Q: The target is the archaeal nascent polypeptide-associated complex protein: MMGMNPRQMKKLMRQMGIKMEELEGVREVVIRLENREIILRDPAVTVITAQGEKSYQIVPGSEEVRQTLNISEEDIKLVMEQAGVDYDTARKALEETKGDLAEAILKLQE
The starting nanobody, numbered sequentially, is: QVQLQESGGGLVQPGGSLRLSCAASGSIANALLVGWYRQAPGKQREPVAISLLGLKAVYAEPVKGRFTISRDNAQNKVYLQMNSLKPEDTAVYYCWLLRPLEPDASWGQGTQVTVSS

Modelled complex:
């Protein structure tokens, strides 16, 4: 059985109120989680719109996971207070303990 | 290429039900669109139901409330549950799907549904 060419397919979808668009020139899609980023490089991204809703379909070219360390100002201030140290010292201790507040305080009290 | 084969058609009385099945030769999990269309003799093909990944399914007005499309990605199957069938539903029913990065949709061979007394 012969397939449907893209023009015929778009006509059928329009009859049902569906729009499909491929985004051009997408270099990356970044998904930011609390402690990491997922980076999808050179993805194919298709946007489907139906019934007032959108869906993004993503086919990655490659995937990279990058760990991110999010140290809050509140945690830095708490370390400063509990360990009696300045901002830069508190921040560095939190970085060395990968955001572990209790471990950072203990390390500075040695 | 994914090959599609429809089944489940037949002769049914008005008010009856049928469940059409479409078996795929490969994975359908990443299909952007999966759908059914129908064609009666001497008429143009018309859409019936389209399943959209991540969105609610869309139905043609004549079948709304009576037909339900679904898919089983684990078994690579697509279904069309047809309830409260009418003589106007008589047609050959085809499943089709579109996968990412493919220029053309895949089709089946069709299954005949006849609704008659």
């Amino acid at each position: 059985m012969m397939g449907m060419n893209p023009r015929q397919m778009k006509k059928l979808m329009r009859q049902m109120g569906i729009k499909m668009e491929e985004l051009e020139g997408v270099r990356e899609v970044v998904i930011r989680l609390e402690n990491r980023e997922i980076i999808l490089r050179d993805p194919a991204v298709t946007v489907i719109t139906a019934q007032g809703e959108k869906s993004y379909q993503i086919v990655p070219g490659s995937e990279e996971v990058r760990q991110t360390l999010n140290i809050s100002e509140e945690d830095i201030k708490l370390v400063m207070e509990q360990a009696g140290v300045d901002y830069d010292t508190a921040r560095k201790a939190l970085e060395e303990t990968k955001g572990d507040l209790a471990e950072a305080i203990l390390k500075l009290q040695e | 290429q994914v090959q599609l084969q429809e089944s489940g058609g037949g002769l049914v009385q008005p008010g009856g039900s049928l469940r059409l099945s479409c078996a795929a030769s490969g994975s359908i999990a990443n299909a952007l669109l999966v759908g059914w269309y129908r064609q009666a003799p001497g008429k143009q093909r018309e859409p019936v139901a389209i399943s959209l990944l991540g969105l609610k399914a869309v139905y043609a007005e004549p079948v709304k409330g009576r037909f339900t499309i679904s898919r089983d990605n684990a078994q690579n199957k697509v279904y069309l549950q047809m309830n409260s069938l009418k003589p106007e539903d008589t047609a050959v029913y085809y499943c089709w799907l579109l996968r990412p990065l493919e220029p053309d949709a895949s089709w089946g061979q069709g299954t005949q549904v006849t609704v008659s007394s």

A: Every structure and every effect on binding described here is computed rather than measured.

Q: What happens when the nanobody's Leu53 goes to Ser in CDR2 and Asp104 to Asn in CDR3?

A: The pair is predicted to boost binding and becomes the incumbent. Ser53 keeps leucine's backbone hydrogen bond to target Ser55 and adds backbone and side-chain bonds to Gln57. Uncharged Asn104 settles against target Gly3 and Met4, where aspartate made little contact. Either mutation could be responsible.

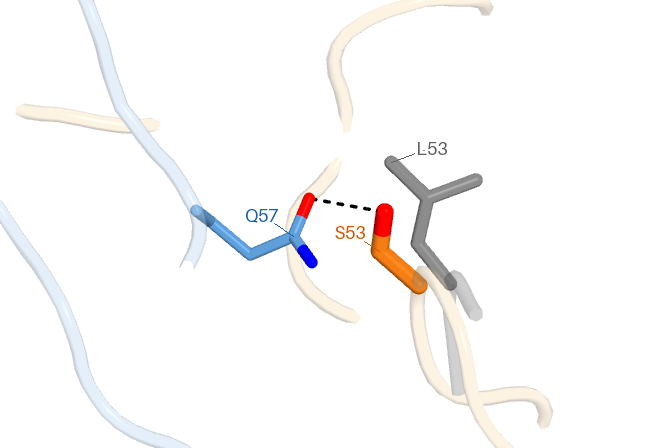
Leu53 to Ser beside Gln57, with the old side chain gray, the new one orange and target residues blue. Dashes in these pictures mark polar contacts in a single prediction; the text follows the consensus of the predictions, so the two can differ.

Q: What about Tyr59 to Ser in CDR2 with Leu101 to Phe in CDR3?

A: Predicted binding diminishes. Position 59 only grazes target Met16 either way, while Phe101 keeps leucine's contact with target Ala44 and adds Val59. These contacts don't explain the loss.

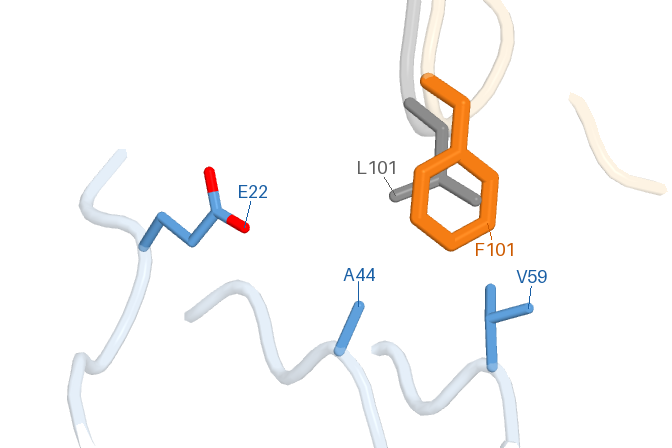
Leu101 to Phe near target Glu22, Ala44 and Val59.

Q: And Ser53 to Gln with Gly54 to Ser?

A: This mutant is predicted to diminish binding. Ser54 gains a hydrogen bond to target Ser55, but Gln53 has no stable contact, losing the bonds to Ser55 and Gln57. The longer side chain or the loss of a flexible glycine may unsettle CDR2.

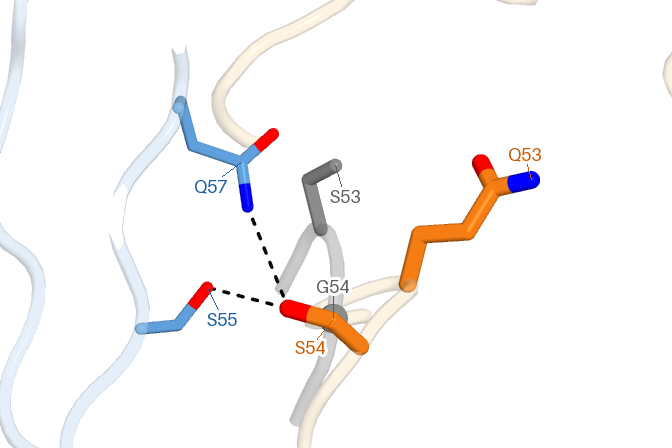
Ser53 to Gln and Gly54 to Ser near target Ser55 and Gln57.

Q: How does Ser53 to Ala fare with Pro103 to Lys in CDR3?

A: A boost in binding is predicted, and both mutations join the incumbent. Ala53 retains the backbone bonds to target Ser55 and Gln57, so serine's hydroxyl appears dispensable. Lys103, like proline, only skims target Pro6, while CDR1's Leu33 gains target Met20.

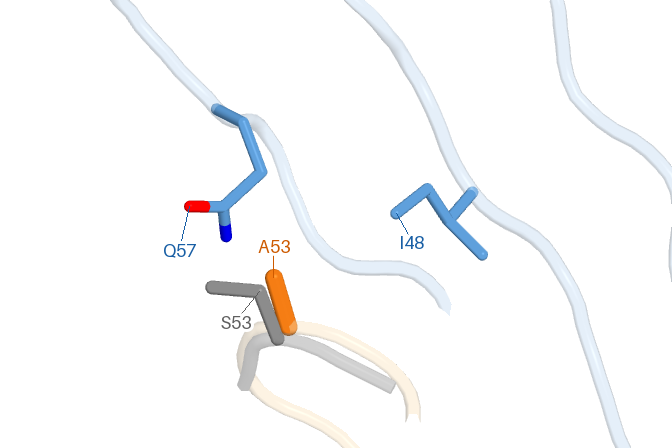
Ser53 to Ala near target Ile48 and Gln57.

Q: What comes of Leu52 to Val in CDR2 with Leu98 to Trp in CDR3?

A: Binding is predicted to diminish. Val52 keeps target Ile48 but loses Ile18. Trp98 meets the same Met9 and Met20 as leucine, while the nanobody's Leu33 loses Met20, possibly crowded by the large ring.

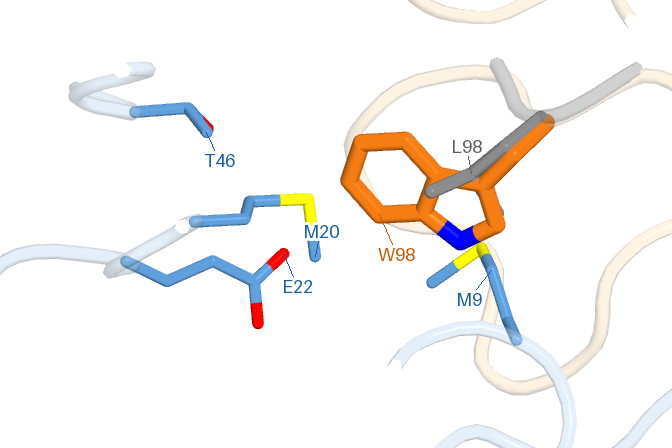
Leu98 to Trp among target Met9, Met20, Glu22 and Thr46.

Q: What of Ala53 to Met with Leu55 to Phe, both in CDR2?

A: Together they diminish predicted binding. Met53 gives up the backbone bonds to target Ser55 and Gln57. Phe55 trades target Lys54 for Ala50 and Gln51. The added bulk may pull the loop off the target's strand.

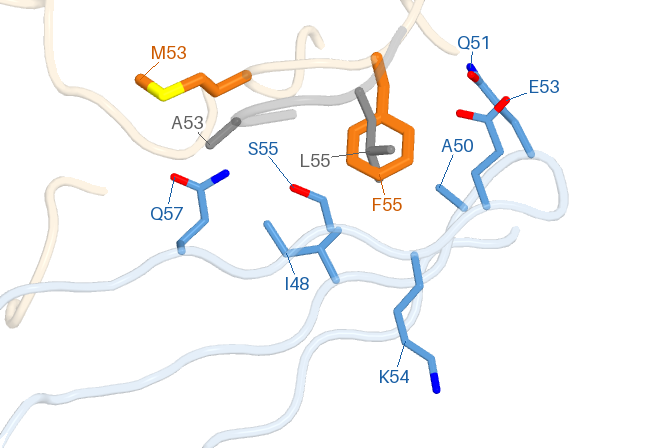
Ala53 to Met and Leu55 to Phe near target Ile48, Lys54, Ser55 and Gln57.

Q: And Val58 to Ala in CDR2 with Ala105 to Met in CDR3?

A: The prediction is diminished binding. Valine touches target Met16, Ile18 and Gln51, whereas alanine reaches only Ile18, probably leaving hydrophobic surface uncovered. Met105 lies against target Met4 and Met9 but loses alanine's backbone bond to Met4. Either loss could matter.

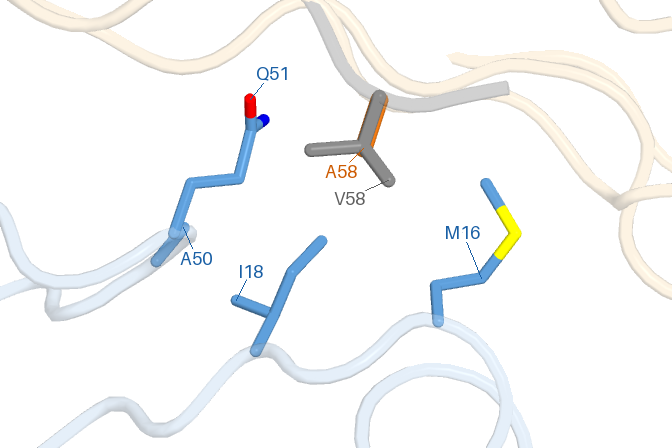
Val58 to Ala near target Met16, Ile18, Ala50 and Gln51.

Q: What does Leu52 to Pro do alone?

A: It is predicted to boost binding and is carried forward. Proline only brushes target Ile18 and Ile48, which leucine rests against, and Ala53 loses its backbone bond to Gln57. However, the nanobody's Leu32 gains target Met20 and Leu55 gains Thr49. Proline's ring may hold CDR2 in a shape that suits its neighbours.

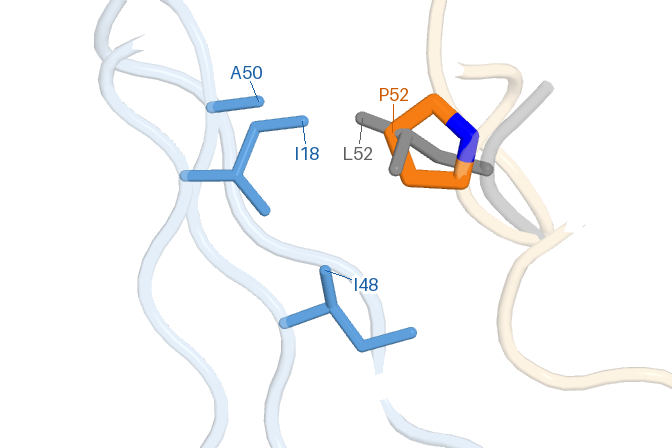
Leu52 to Pro near target Ile18, Ile48 and Ala50.

Q: How about Pro52 to Glu with Leu98 to Phe?

A: These are predicted to diminish binding sharply. Glu52 hydrogen-bonds to target Ser55, but Ala53 loses its hold on Ser55 and Gln57, and a charge now sits against hydrophobic Ile48, which is probably costly. Phe98 retains target Met9 and Met20, while Leu33 loses Met20, as it does with Trp98.

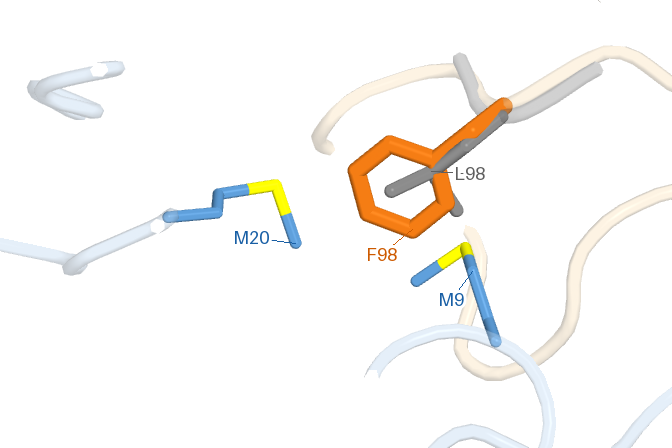
Leu98 to Phe beside target Met9 and Met20.

Q: And Leu33 to Val with Ala105 to Phe?

A: Predicted binding is about unchanged, so the incumbent stays. The shorter Val33 largely withdraws from target Met13 and Met20. Phe105 swaps the backbone bond to Met4 for contact with target Pro6, Met9 and Met13. Gains and losses may cancel.

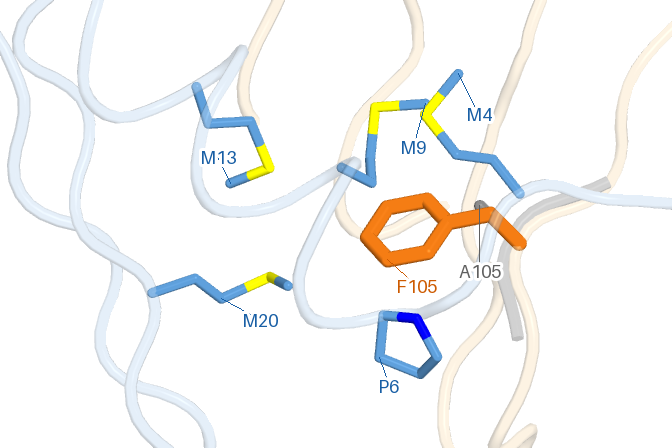
Ala105 to Phe among target Met4, Pro6, Met9, Met13 and Met20.

Q: What follows from Ala53 to Pro with Lys103 to Pro?

A: The pair is predicted to diminish binding. Pro53 keeps the bond to target Ser55 and adds Ile48, but the nanobody's Leu55 loses Ile48 and Thr49. Consecutive prolines may overconstrain CDR2. Position 103 stays marginal to target Pro6, though its reversion could also contribute.

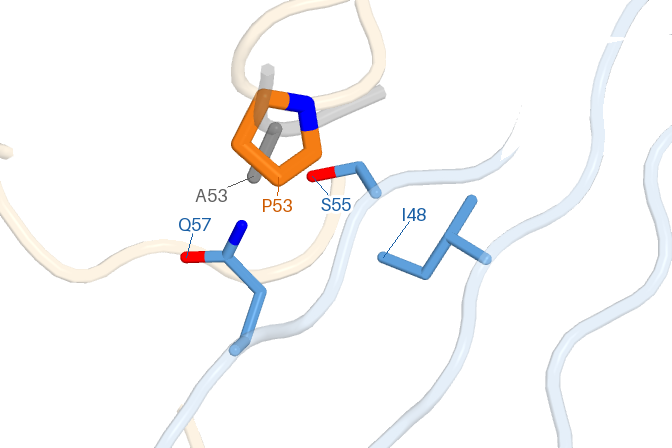
Ala53 to Pro near target Ile48, Ser55 and Gln57.

Q: What about Leu98 to Lys with Asn104 to Asp?

A: Binding is predicted to hold level, and neither is kept. Lysine's hydrocarbon stem preserves contact with target Met9 and Met20, while its charged tip forms a salt bridge with Glu22. Asp104 drifts from target Met4, possibly offsetting that gain.

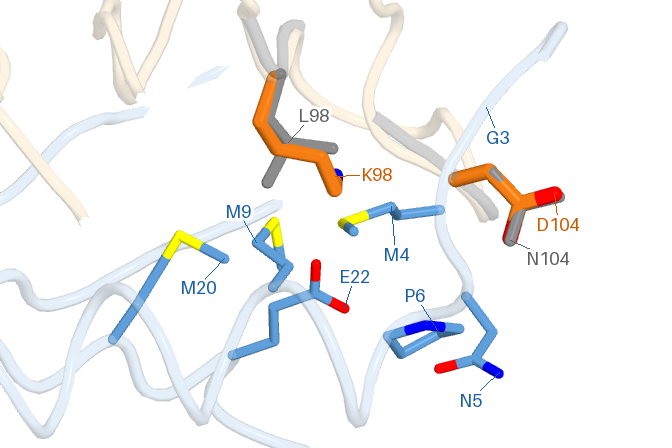
Leu98 to Lys and Asn104 to Asp near target Met4, Met9, Met20 and Glu22.

Q: Does Tyr59 to Glu alone matter?

A: It makes little predicted difference and is not kept. Both residues scarcely reach target Met16, which suggests this position lies at the interface's edge.

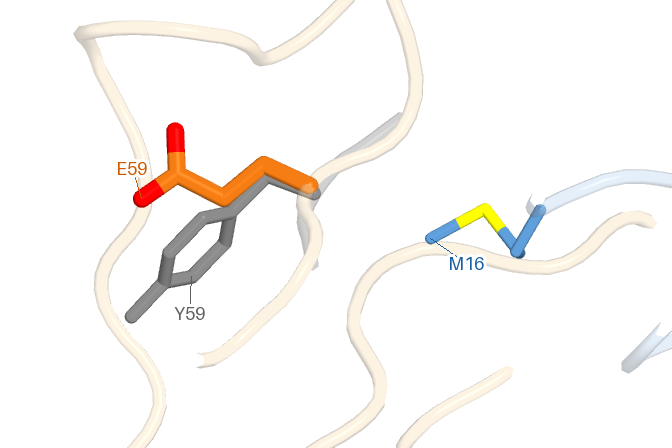
Tyr59 to Glu near target Met16.

Q: And Pro52 to Leu with Ala53 to Lys?

A: Predicted binding diminishes steeply. Leu52 regains target Ile18 and Ile48, and Lys53 makes backbone bonds to Ser55 and Gln57, yet Leu55 loses target Thr49 and framework Ala60 loses Met16. Undoing the favorable proline probably accounts for some of the drop; lysine's share is unclear.

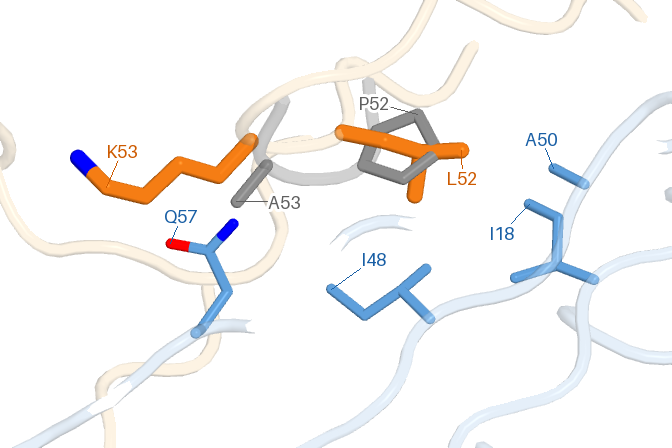
Pro52 to Leu and Ala53 to Lys near target Ile18, Ile48, Ala50 and Gln57.

Q: What does Leu55 to Tyr do by itself?

A: It is predicted to diminish binding. Tyrosine gains a hydrogen bond to target Gln51 and keeps Ala50 and Glu53, but abandons Ile48, Thr49, Lys54 and Ser55. Branched leucine apparently fits along these strands better than a flat ring does.

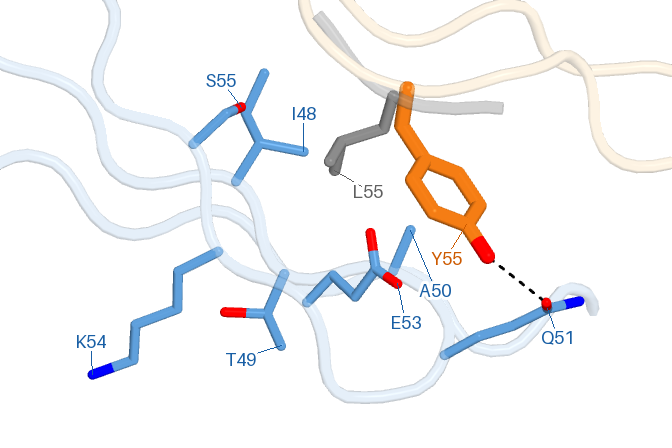
Leu55 to Tyr beside the target stretch from Ile48 to Ser55.

Q: And Leu55 to Tyr together with Trp96 to Phe in CDR3?

A: This too diminishes predicted binding. Tyr55 makes the same exchange, and the smaller Phe96 keeps target Met4 but loses Met9 and Leu12. Since Tyr55 is unfavorable alone, any cost from Phe96 remains uncertain.

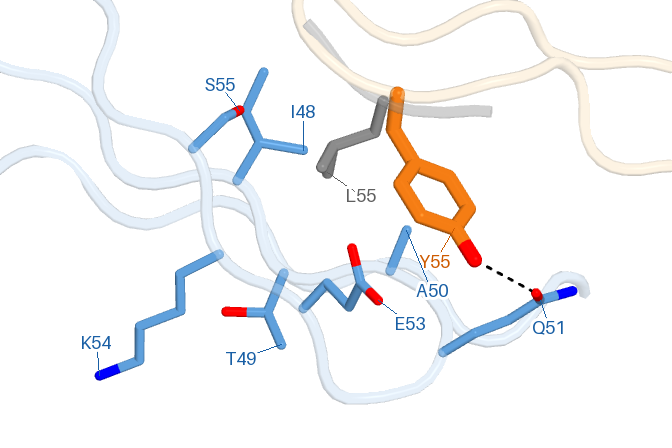
Leu55 to Tyr near target Ile48, Ala50, Gln51 and Glu53.

Q: How does Tyr59 to Ser fare with Pro100 to Met in CDR3?

A: Predicted binding hardly moves, leaving the incumbent in place. Ser59 stays peripheral to target Met16. Proline touches just target Val59, while methionine also reaches Ala44, Val45, Gln57 and Ile58. Lost loop rigidity may offset the wider contact.

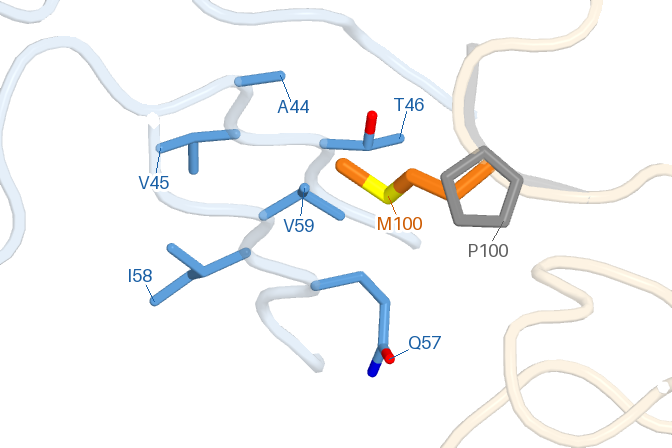
Pro100 to Met near target Ala44, Val45, Gln57, Ile58 and Val59.

Q: What about Lys56 to Gly in CDR2?

A: It is predicted to be roughly neutral and is not adopted. Neither residue does more than brush target Gln51, so the side chain seems expendable. Ala53 regains its backbone bond to Gln57 without evident benefit.

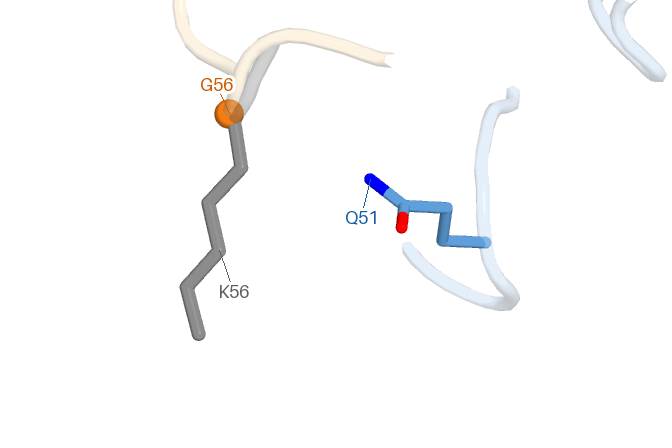
Lys56 to Gly near target Gln51.

Q: And Gly54 to Ser with Leu55 to Phe?

A: The mutant is predicted to diminish binding greatly. Ser54 hydrogen-bonds to target Gln57 and Phe55 keeps most of leucine's contacts except Thr49, but Ala53 loses its backbone bond to Ser55 and Val58 loses Gln51. The loop may need glycine's freedom, leucine's shape or both.

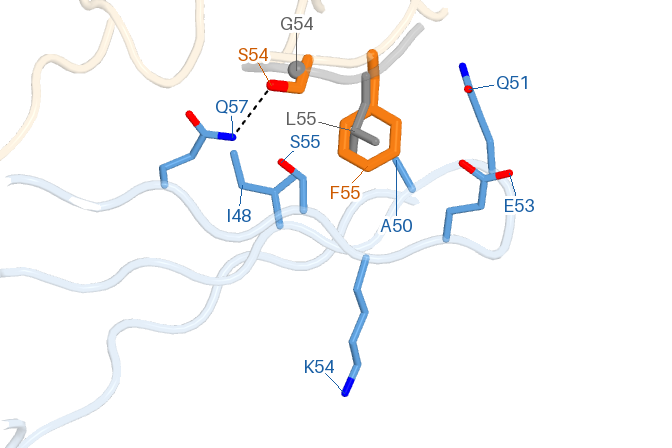
Gly54 to Ser and Leu55 to Phe near target Ile48, Ala50, Ser55 and Gln57.

Q: Which design is best overall?

A: The incumbent, with Leu52 to Pro, Leu53 to Ala, Pro103 to Lys and Asp104 to Asn, is predicted to bind far better than the start, with a confidently modelled interface. Its sequence is: QVQLQESGGGLVQPGGSLRLSCAASGSIANALLVGWYRQAPGKQREPVAISPAGLKAVYAEPVKGRFTISRDNAQNKVYLQMNSLKPEDTAVYYCWLLRPLEKNASWGQGTQVTVSS

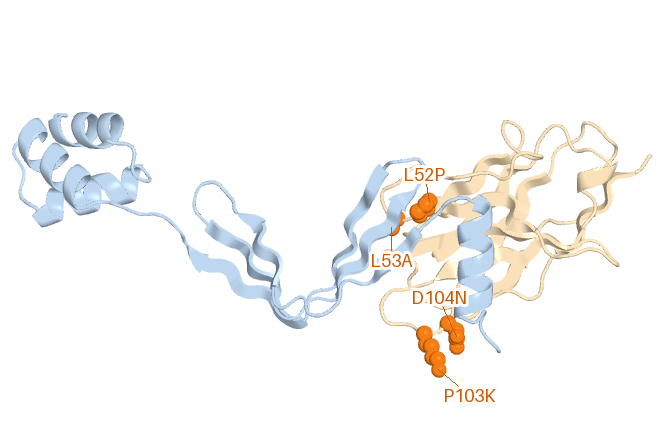
The final complex, with the target pale blue, the nanobody pale orange and side chains that differ from the start as orange spheres.

Q: What does this target want from a binder?

A: The predictions favor hydrophobic cover for its methionine-rich N-terminal region. The nanobody's Trp96 covers target Met4, Met9 and Leu12; Leu33 and Leu98 meet Met20; and Pro47, Ile50 and Val58 meet Met16. Asn104 and Ala105 lie against Met4, with Ala105 bonding to its backbone.

Along the target's strands, they favor a compact CDR2: proline at 52, a small residue at 53 whose backbone bonds to target Ser55, glycine at 54 and leucine at 55. Nanobody positions 56 and 59 appear tolerant.

They disfavor Tyr55 and a return to Leu52. On evidence from paired mutations only, it also seems best to avoid charge at 52, long side chains or proline at 53, Ser54, Phe55, a smaller residue at 58 and aromatic rings at 98. Extra contacts or hydrogen bonds do not reliably boost predicted binding, especially when neighbouring residues lose their hold.